The target was a zinc finger CGNR domain-containing protein from an Actinomycetota bacterium.

Target sequence: MSDRPAIDFQFGGRLSLDLTWTVRYRAVFPTELLATPADVRRWFEAVGLPAPDRPSVADLHDTRELREAIHRAATALVEGSRIQAADRSLINRRAATPPPFPVLTADGVRRWDMATGTGTAPALSVVARDAIELFAAAGDGRLRRCSGPQCSLLFHDDSRPGARRWCATARCGNRANTKAYRDRRRDPV

Starting binder sequence: DKYEEAYEKFEKKVKKSISSIKNEKERKKLYIKFSKEFVKYLQKNGLPVNDKTIEDLDKLWEKFQQ

Folding the sequences together gives this model.
Amino acid sequence: MSDRPAIDFQFGGRLSLDLTWTVRYRAVFPTELLATPADVRRWFEAVGLPAPDRPSVADLHDTRELREAIHRAATALVEGSRIQAADRSLINRRAATPPPFPVLTADGVRRWDMATGTGTAPALSVVARDAIELFAAAGDGRLRRCSGPQCSLLFHDDSRPGARRWCATARCGNRANTKAYRDRRRDPV
Amino acid sequence: DKYEEAYEKFEKKVKKSISSIKNEKERKKLYIKFSKEFVKYLQKNGLPVNDKTIEDLDKLWEKFQQ
């Protein structure tokens, strides 16, 4: 019998929060999905950002560090408290690195290039910049914690009604559908 | 078995502590606290913490959603 859940990366569609989803079940049973430097490359590829072919241990550390700062900051906002100064400073420092820029090749293909920075720093700048935009807009009330107690994922509600309560991962998506069905049966008016 | 004994103790503690609480936020907060204690107990005693554990915790929570 396996000692850990068999899960892979999940994506809610908000880049900065998607990085925080690389630790699952944080409240009860934290499961690290960025276990090795190769996982960092795999994650950046999945979100369409450049990464070194062989990320270093420092790249792994830097990615996890930004992830945790974003997670703590988002948690503070959801709970109605201030973002800690250290987390804000880290996010701002990462955002200040020039991000990658697109280059059109002779074959008509988009390639990523960087003006400065090596390793994961340019891609992390994109993530940090997304986090800043997300947090600056947090007054809209759409940054939320998934209603599933074991899930603990934070998500941004992009739905038109603006009343989404679940992160829509495969596990929580099934619960969202079941709950909506039961709620309709309980509230016939 | 030792897992099932631990689970039954956890279930009784949850039922005793949460059944009188009407506020869903308070129930969820306490449930998370007790789930942490349960997982720590499993780990300390060399018991598995896996997909079944997560399923058991999800099922128990659903029982108290009334």
């Amino acid at each position: 019998m396996s000692d850990r859940p068999a899960i892979d990366f999940q994506f809610g569609g908000r880049l900065s929060l998607d990085l925080t989803w690389t630790v699952r079940y944080r409240a009860v049973f934290p499961t690290e999905l960025l276990a090795t430097p190769a996982d960092v490359r795999r994650w950046f590829e999945a979100v369409g950002l450049p990464a070194p072919d062989r990320p270093s241990v420092a790249d792994l550390h830097d990615t996890r560090e930004l992830r945790e700062a974003i997670h703590r900051a988002a948690t503070a906002l959801v709970e109605g408290s201030r973002i800690q100064a250290a987390d804000r400073s880290l996010i701002n420092r990462r955002a200040a690195t020039p991000p990658p820029f697109p280059v059109l090749t002779a074959d008509g293909v988009r390639r990523w290039d960087m003006a400065t920075g090596t390793g994961t720093a340019p891609a992390l700048s994109v993530v940090a910049r997304d986090a800043i935009e997300l947090f600056a807009a947090a007054g809209d009330g759409r940054l939320r914690r998934c209603s599933g107690p074991q899930c603990s994922l934070l998500f941004h509600d992009d739905s038109r009604p603006g009343a989404r309560r679940w992160c829509a991962t495969a596990r929580c998506g099934n619960r969202a559908n079941t709950k909506a069905y039961r709620d309709r049966r309980r509230d016939p008016v | 078995d030792k897992y099932e004994e631990a689970y039954e103790k956890f279930e009784k503690k949850v039922k005793k502590s949460i059944s009188s609480i009407k506020n869903e936020k308070e129930r969820k907060k306490l449930y998370i606290k007790f789930s942490k204690e349960f997982v720590k107990y499993l780990q300390k005693n060399g018991l598995p913490v896996n997909d079944k554990t997560i399923e058991d915790l999800d099922k128990l929570w659903e029982k108290f959603q009334q």

All structures and outcomes described here came from computational predictions of the interface, and no affinity was measured.

## Candidate 1: Val39Thr

When Val39Thr was introduced, the predicted verdict for binding was no change. In the binder's second helix, Val39 had rested against target Val28 and Phe29. Threonine, similar in shape but bearing a hydroxyl, kept the Phe29 contact and traded the side-chain contact with Val28 for a hydrogen bond to its backbone. The exchange appeared roughly even, and the starting design remained the parent.

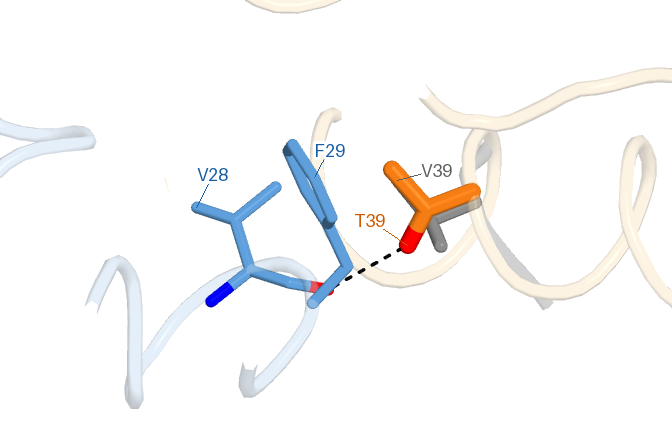
Val39Thr beside target Val28 and Phe29, with the old side chain in gray, the new one in orange and target residues in blue. Here and below, any dashes link polar atoms that lie close in one sampled model; the description keeps to bonds found in a majority of the models.

## Candidate 2: Ile32Thr/Lys36Glu/Asp51Gln/Glu55Lys

The affinity of the Ile32Thr/Lys36Glu/Asp51Gln/Glu55Lys variant was estimated to be lower than that of the parent. In the parent's second helix, Ile32 had touched target Pro149, and Lys36 had lain against target Ala27 and Val28. In the third, Asp51 had met target Pro5 and hydrogen-bonded to the Ala6 backbone, while Glu55 only grazed target Arg171.

The variant could not be placed reliably, so its contacts were unknown. A lysine near an arginine may have been repelled, and threonine offered less nonpolar surface than isoleucine, but no single mutation could be blamed. All four were discarded.

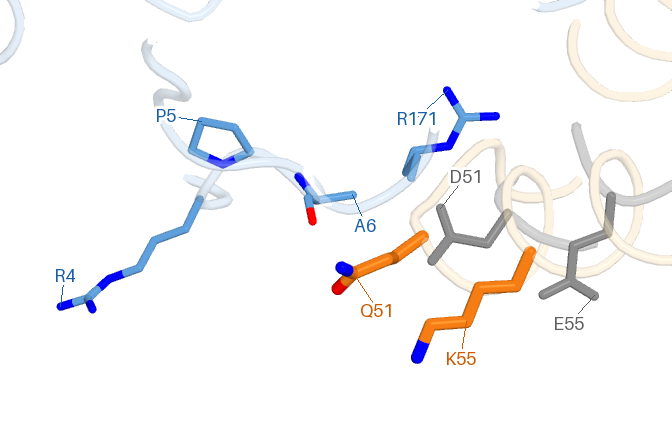
Asp51Gln and Glu55Lys with target Arg4, Pro5, Ala6 and Arg171.

## Candidate 3: Tyr31Leu/Lys36Tyr

Once Tyr31Leu/Lys36Tyr was made, the binder was expected to grip the target more loosely than the parent did. Both positions lay in the second helix, where Tyr31 had leaned on target Pro149 and Lys36 on target Ala27 and Val28. Again, no dependable binding arrangement emerged. Aromatic rings pair well with proline, so leucine may have been a poorer partner, or a rigid tyrosine may have fitted badly where a flexible lysine had been. The parent was kept.

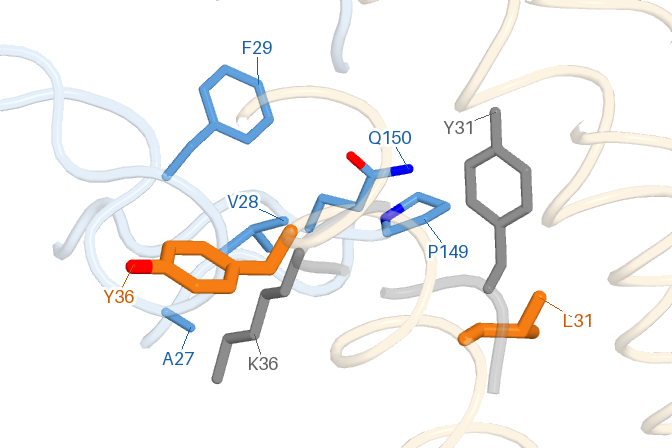
Lys36Tyr and Tyr31Leu with target Ala27, Val28, Phe29, Pro149 and Gln150.

## Candidate 4: Ser35Met/Ile54Phe

With Ser35Met/Ile54Phe, the predicted verdict for binding was improvement. Ser35, in the binder's second helix, had reached only target Val28, whereas the longer methionine also reached Pro149 and Gln150. In the third helix, Ile54 had contacted target Pro5, Tyr25 and Phe29. Phenylalanine gave up Pro5, retained both aromatic neighbours and added Val28 and Gln150.

The binder also shifted on the target. Its Gln43, Asn50 and Asp51 gained contacts with target Phe29, Pro5 and Ile7, respectively, while its Leu57 left target Gln150. Both larger side chains now spanned two target loops, which plausibly buried more nonpolar surface, although their contributions could not be separated. This candidate became the parent.

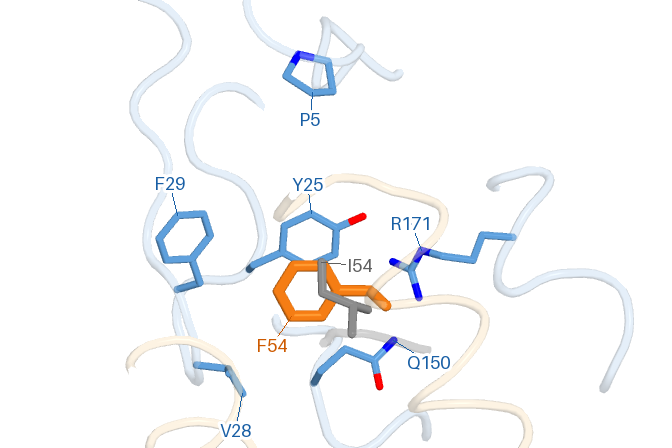
Ile54Phe among target Pro5, Tyr25, Val28, Phe29, Gln150 and Arg171.

## Candidate 5: Asp58Ser

The Asp58Ser variant was estimated to have a higher affinity than the parent. Asp58, in the binder's third helix, had formed a hydrogen bond with target Gln150 and a salt bridge with target Arg175. Serine lost the salt bridge but kept the hydrogen bond, settled against Gln150 and bonded to the backbone of target Arg171. Nearby, binder Asp51 gained contact with Arg171, and binder Asn50 moved from target Pro5 to Ala6.

Because this mutation was made alone, the gain could be assigned to it. A small neutral hydroxyl probably suited this close approach better than a carboxylate, which is costly to strip of water. Ser58 was carried forward.

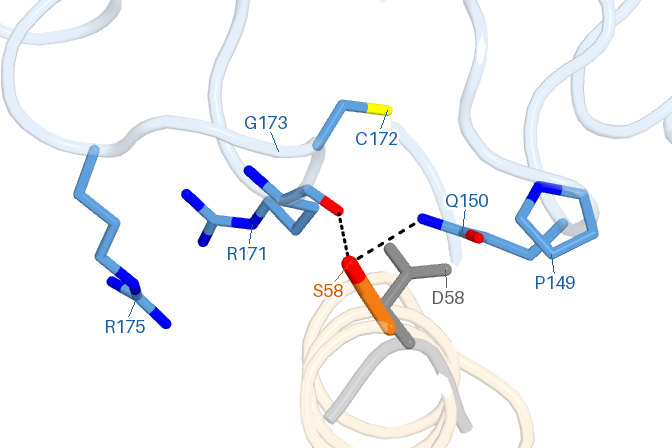
Asp58Ser near target Pro149, Gln150, Arg171 and Arg175.

## Candidate 6: Tyr31Ile/Val39Ile/Asn50Trp/Trp61Tyr

Once Tyr31Ile/Val39Ile/Asn50Trp/Trp61Tyr was made, the modelled grip on the target was far looser than the parent's. Binder Tyr31 and Trp61, from the second and third helices, had both contacted target Pro149. Val39 had touched target Phe29, and Asn50, in the binder's connecting loop, had touched target Ala6.

The variant's position was too uncertain for new contacts to be read. Removing one ring and shrinking the other may have weakened the hold on Pro149, though the bulky tryptophan at position 50 or the extra methyl at 39 could also have interfered. None of the mutations was retained.

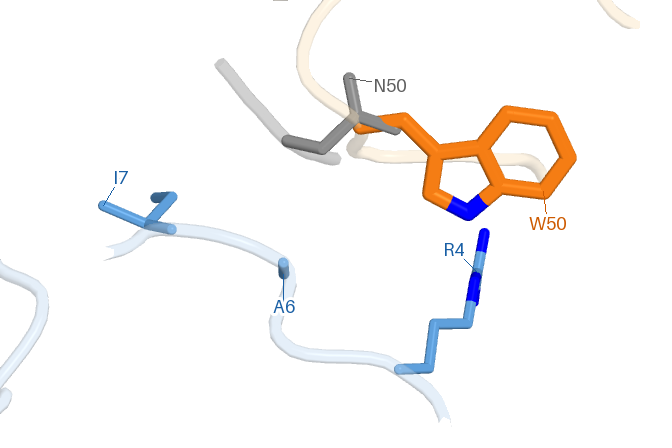
Asn50Trp, overlaid on the parent's pose, beside target Arg4, Ala6 and Ile7.

## Candidate 7: Asp51Glu/Leu57Phe

Introducing Asp51Glu/Leu57Phe, both in the third helix, was predicted to improve binding. Binder Asp51 had already formed a salt bridge with target Arg24 and a hydrogen bond with Tyr25, and had touched Ile7 and Arg171. Glutamate, one methylene longer, preserved these interactions, added a salt bridge with Arg171 and lay against Pro5 and Tyr25. Its backbone hydrogen bond moved from target Ala6 to Pro5, and binder Asn50 turned from Ala6 to Arg4.

Binder Leu57 had lacked a stable contact, whereas phenylalanine reached target Gln150. Greater reach seemed useful at both positions, but neither mutation was tested alone. The pair entered the parent.

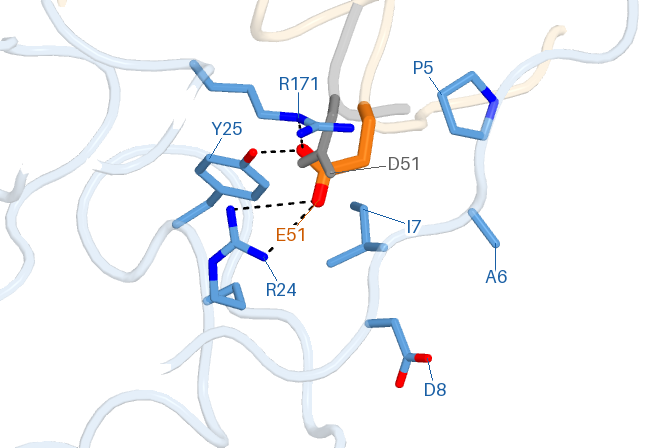
Asp51Glu with target Pro5, Ala6, Ile7, Arg24, Tyr25 and Arg171.

## Candidate 8: Ile18Leu/Glu55Asp

The estimated affinity of the Ile18Leu/Glu55Asp variant was far lower than that of the parent. Position 18, in the binder's first helix, made no lasting target contact with either side chain. In the third helix, aspartate formed a salt bridge with target Arg171, which Glu55 had merely brushed, and elsewhere binder Ile32 gained contact with target Val28.

However, binder Lys28 lost its hydrogen bond to the target Ser147 backbone, Met35 left target Pro149, and Phe57 left target Gln150. Loosening along this loop may have outweighed the new salt bridge, although the contacts did not reveal what caused it. The parent stood.

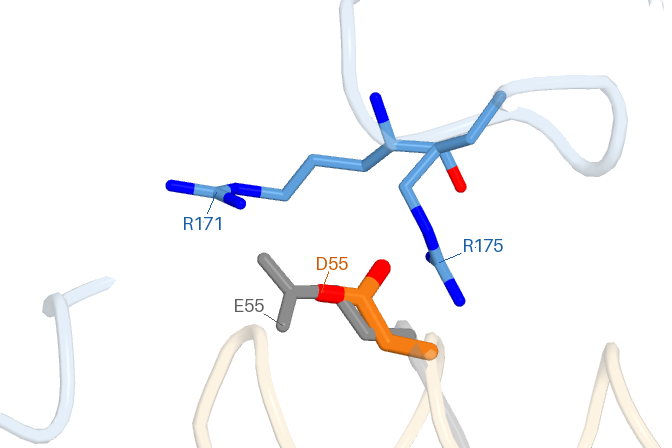
Glu55Asp near target Arg171 and Arg175.

## Candidate 9: Lys52Glu/Glu55Asp

With Lys52Glu/Glu55Asp in place, the binder was expected to hold the target about as tightly as the parent did. Lys52, in the binder's third helix, had lain against target Arg4, bringing two positive charges together. Glutamate removed that pairing but made no stable contact of its own. Asp55 again bridged to target Arg171, while binder Ser58 lost its bond to that residue's backbone. Gains and losses may have cancelled, and the parent was unchanged.

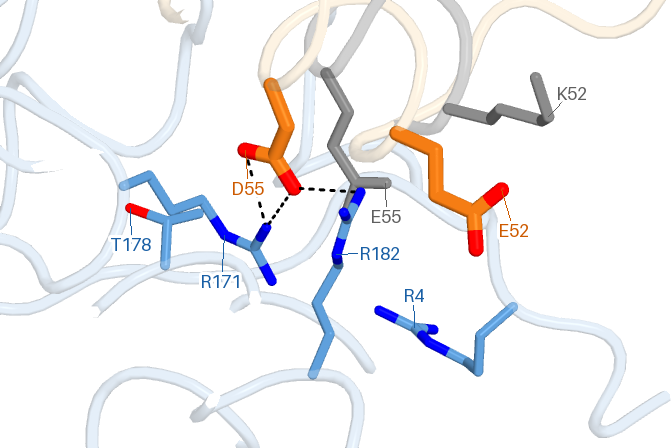
Glu55Asp and Lys52Glu with target Arg4, Arg171, Thr178 and Arg182.

## Candidate 10: Glu8Lys/Glu55Asp

For Glu8Lys/Glu55Asp, the computed verdict for binding was no change. Position 8, in the binder's first helix, engaged the target with neither charge. Asp55 lay against target Arg171 and formed the salt bridge, and binder Ser58 again lost its backbone partner there. Aspartate at 55 thus seemed tolerated, exchanging one polar interaction for another, and was unlikely to explain the large drop in candidate 8 by itself. Neither mutation was adopted here.

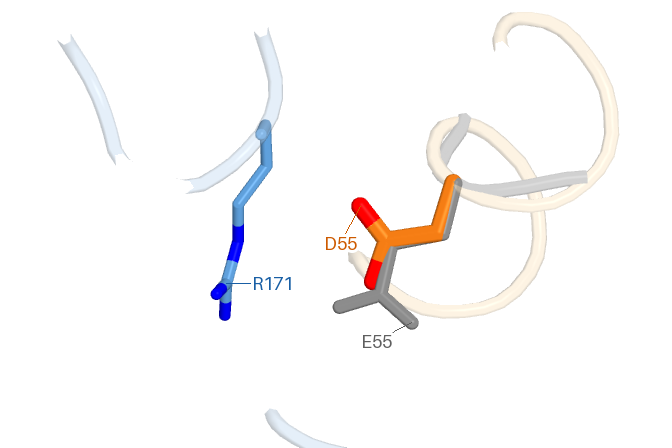
Glu55Asp beside target Arg171.

## Candidate 11: Tyr3Leu/Lys36Ser/Asn50Met/Phe54Leu

The affinity of Tyr3Leu/Lys36Ser/Asn50Met/Phe54Leu was estimated to be far below the parent's. Tyr3, in the binder's first helix, and Asn50, in its loop, had both contacted target Arg4. Binder Lys36 had touched target Val28, and Phe54 had sat among target Tyr25, Val28, Phe29 and Gln150.

The prediction yielded no trustworthy placement for this variant. Loss of the ring at 54 was a reasonable suspect, since the design had improved when that ring arrived, but three other interface residues changed with it. The candidate was set aside.

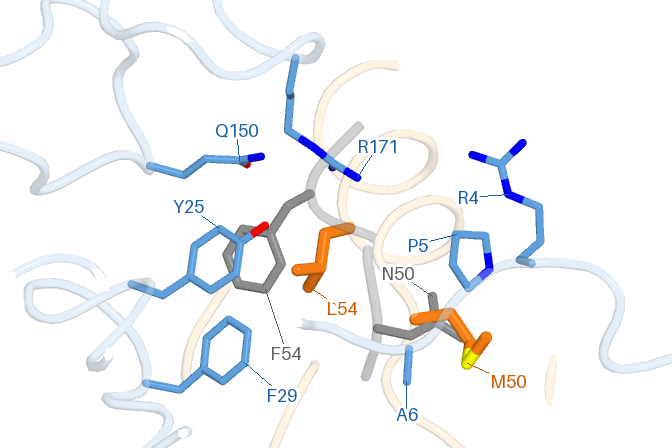
Phe54Leu and Asn50Met with target Arg4, Pro5, Ala6, Tyr25, Phe29 and Gln150.

## Candidate 12: Tyr7Phe/Val39Thr/Lys52Glu/Glu55Asp

Once Tyr7Phe/Val39Thr/Lys52Glu/Glu55Asp was made, the binder was predicted to grip the target more tightly than the parent did. Position 7, in its first helix, stayed clear of the target, and Thr39 touched target Phe29 as valine had. This time Glu52 formed a salt bridge with target Arg4, replacing the like-charge pairing of Lys52, while Asp55 bridged to target Arg171.

Better charge matching was a plausible explanation, yet Lys52Glu/Glu55Asp alone had made little difference, as had Val39Thr in the starting design. Tyr7Phe or Val39Thr may have subtly adjusted the binder so that Glu52 could engage, but the contacts did not establish this. All four mutations were carried forward.

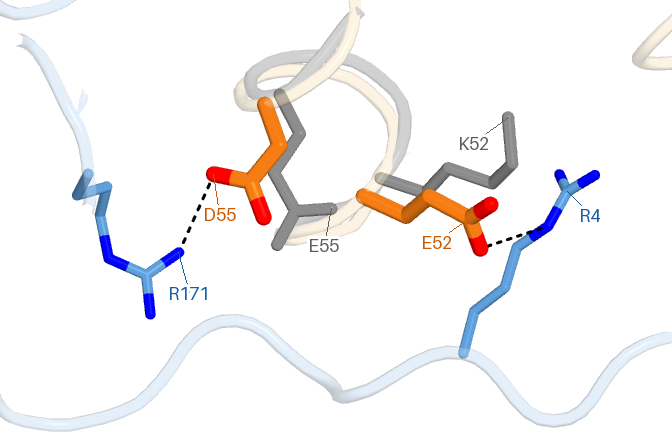
Lys52Glu and Glu55Asp with target Arg4 and Arg171.

## Candidate 13: Lys28Ala

When Lys28Ala was introduced, no change in binding was predicted. Lys28, in the binder's second helix, had hydrogen-bonded to the backbone of target Ser147 and rested on Pro149. Alanine lost the bond and scarcely reached the proline. The lysine's interactions therefore seemed to contribute little, perhaps because fixing a flexible side chain costs about as much as such a bond returns. The parent retained Lys28.

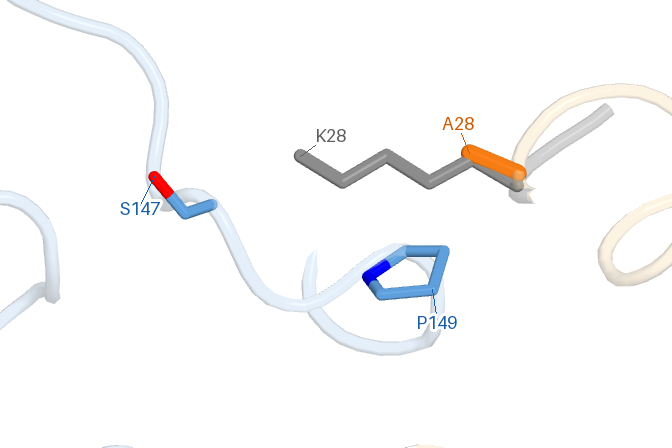
Lys28Ala beside target Ser147 and Pro149.

## Candidate 14: Glu51Tyr/Gln66Tyr

The Glu51Tyr/Gln66Tyr variant had a lower estimated affinity than the parent. In the binder's third helix, Tyr51 contacted target Ala6, Ile7, Gln10, Tyr25 and Arg171 and hydrogen-bonded to the Asp8 backbone. It nonetheless forfeited the glutamate's salt bridges with target Arg24 and Arg171 and its hydrogen bonds with Tyr25 and Pro5.

The binder's terminal position 66 had no stable target contact before or after, making position 51 the likelier cause. Broad contact apparently could not replace a negative charge between two arginines, and the parent was kept.

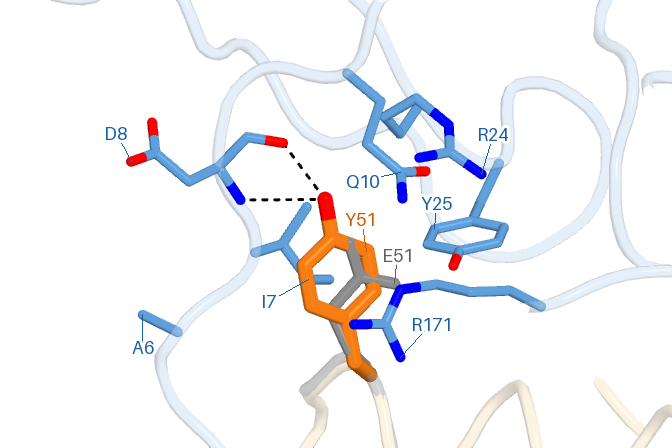
Glu51Tyr among target Ala6, Ile7, Asp8, Gln10, Arg24, Tyr25 and Arg171.

## Candidate 15: Ile18Leu/Asn23Asp

With Ile18Leu/Asn23Asp, the modelled grip was about as tight as the parent's. Neither position 18, in the binder's first helix, nor position 23, in the following loop, engaged the target before or after mutation. Leu18 was thus tolerated in this background, even alongside Asp55, which left the large drop in candidate 8 unexplained. These mutations were not adopted.

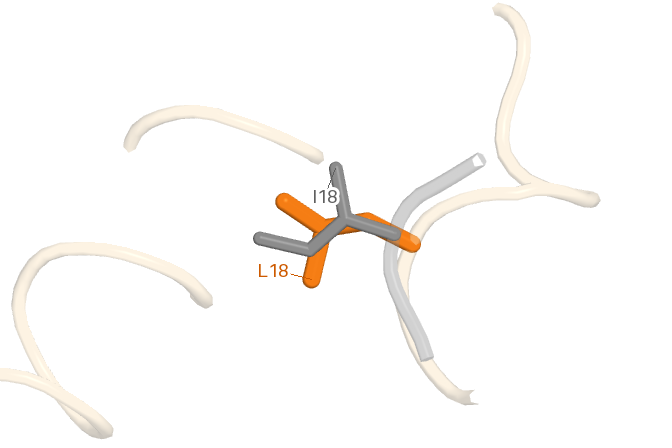
Ile18Leu, with no target residue close enough to be drawn.

## The resulting design

Candidate 12 was the best design overall. It carried Tyr7Phe/Ser35Met/Val39Thr/Asp51Glu/Lys52Glu/Ile54Phe/Glu55Asp/Leu57Phe/Asp58Ser, its interface was modelled with confidence, and its predicted binding was far better than that of the starting design.

Final binder sequence: DKYEEAFEKFEKKVKKSISSIKNEKERKKLYIKFMKEFTKYLQKNGLPVNEETFDDFSKLWEKFQQ

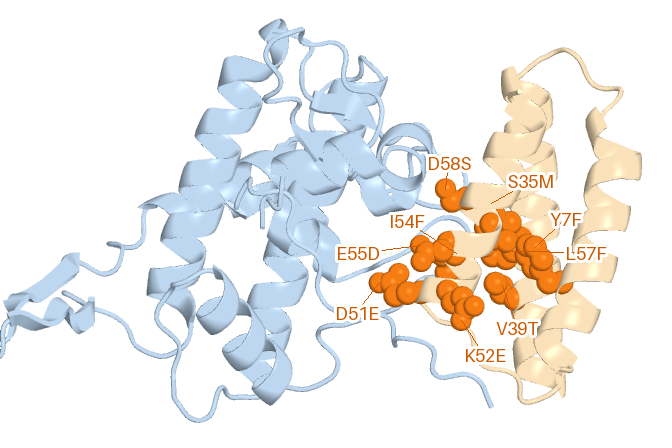
The final complex, with the target in pale blue, the binder in pale orange and side chains that differ from the start as orange spheres.

The predictions favored a binder whose second and third helices joined the target's Tyr25, Val28 and Phe29 to its Pro149 and Gln150. Large nonpolar side chains served here, with binder Met35 and Phe54 spanning the two loops and Phe57 meeting Gln150. Binder Tyr31, Ile32 and Trp61 surrounded target Pro149, and Lys36 covered target Val28. Every candidate that replaced one of these four fared worse, though always with other mutations present.

Around this core, the predictions favored acidic side chains facing the target's arginines, above all binder Glu51 between Arg24 and Arg171. Binder Glu52 and Asp55 paired with target Arg4 and Arg171, but improved the design only as part of a larger set. Position 58 preferred a small neutral serine to aspartate despite the lost salt bridge, position 39 accepted valine or threonine, and binder Lys28 appeared dispensable. On this evidence, the changes to avoid were removing the charge at 51, shrinking the ring at 54 and stripping the aromatic side chains from around target Pro149.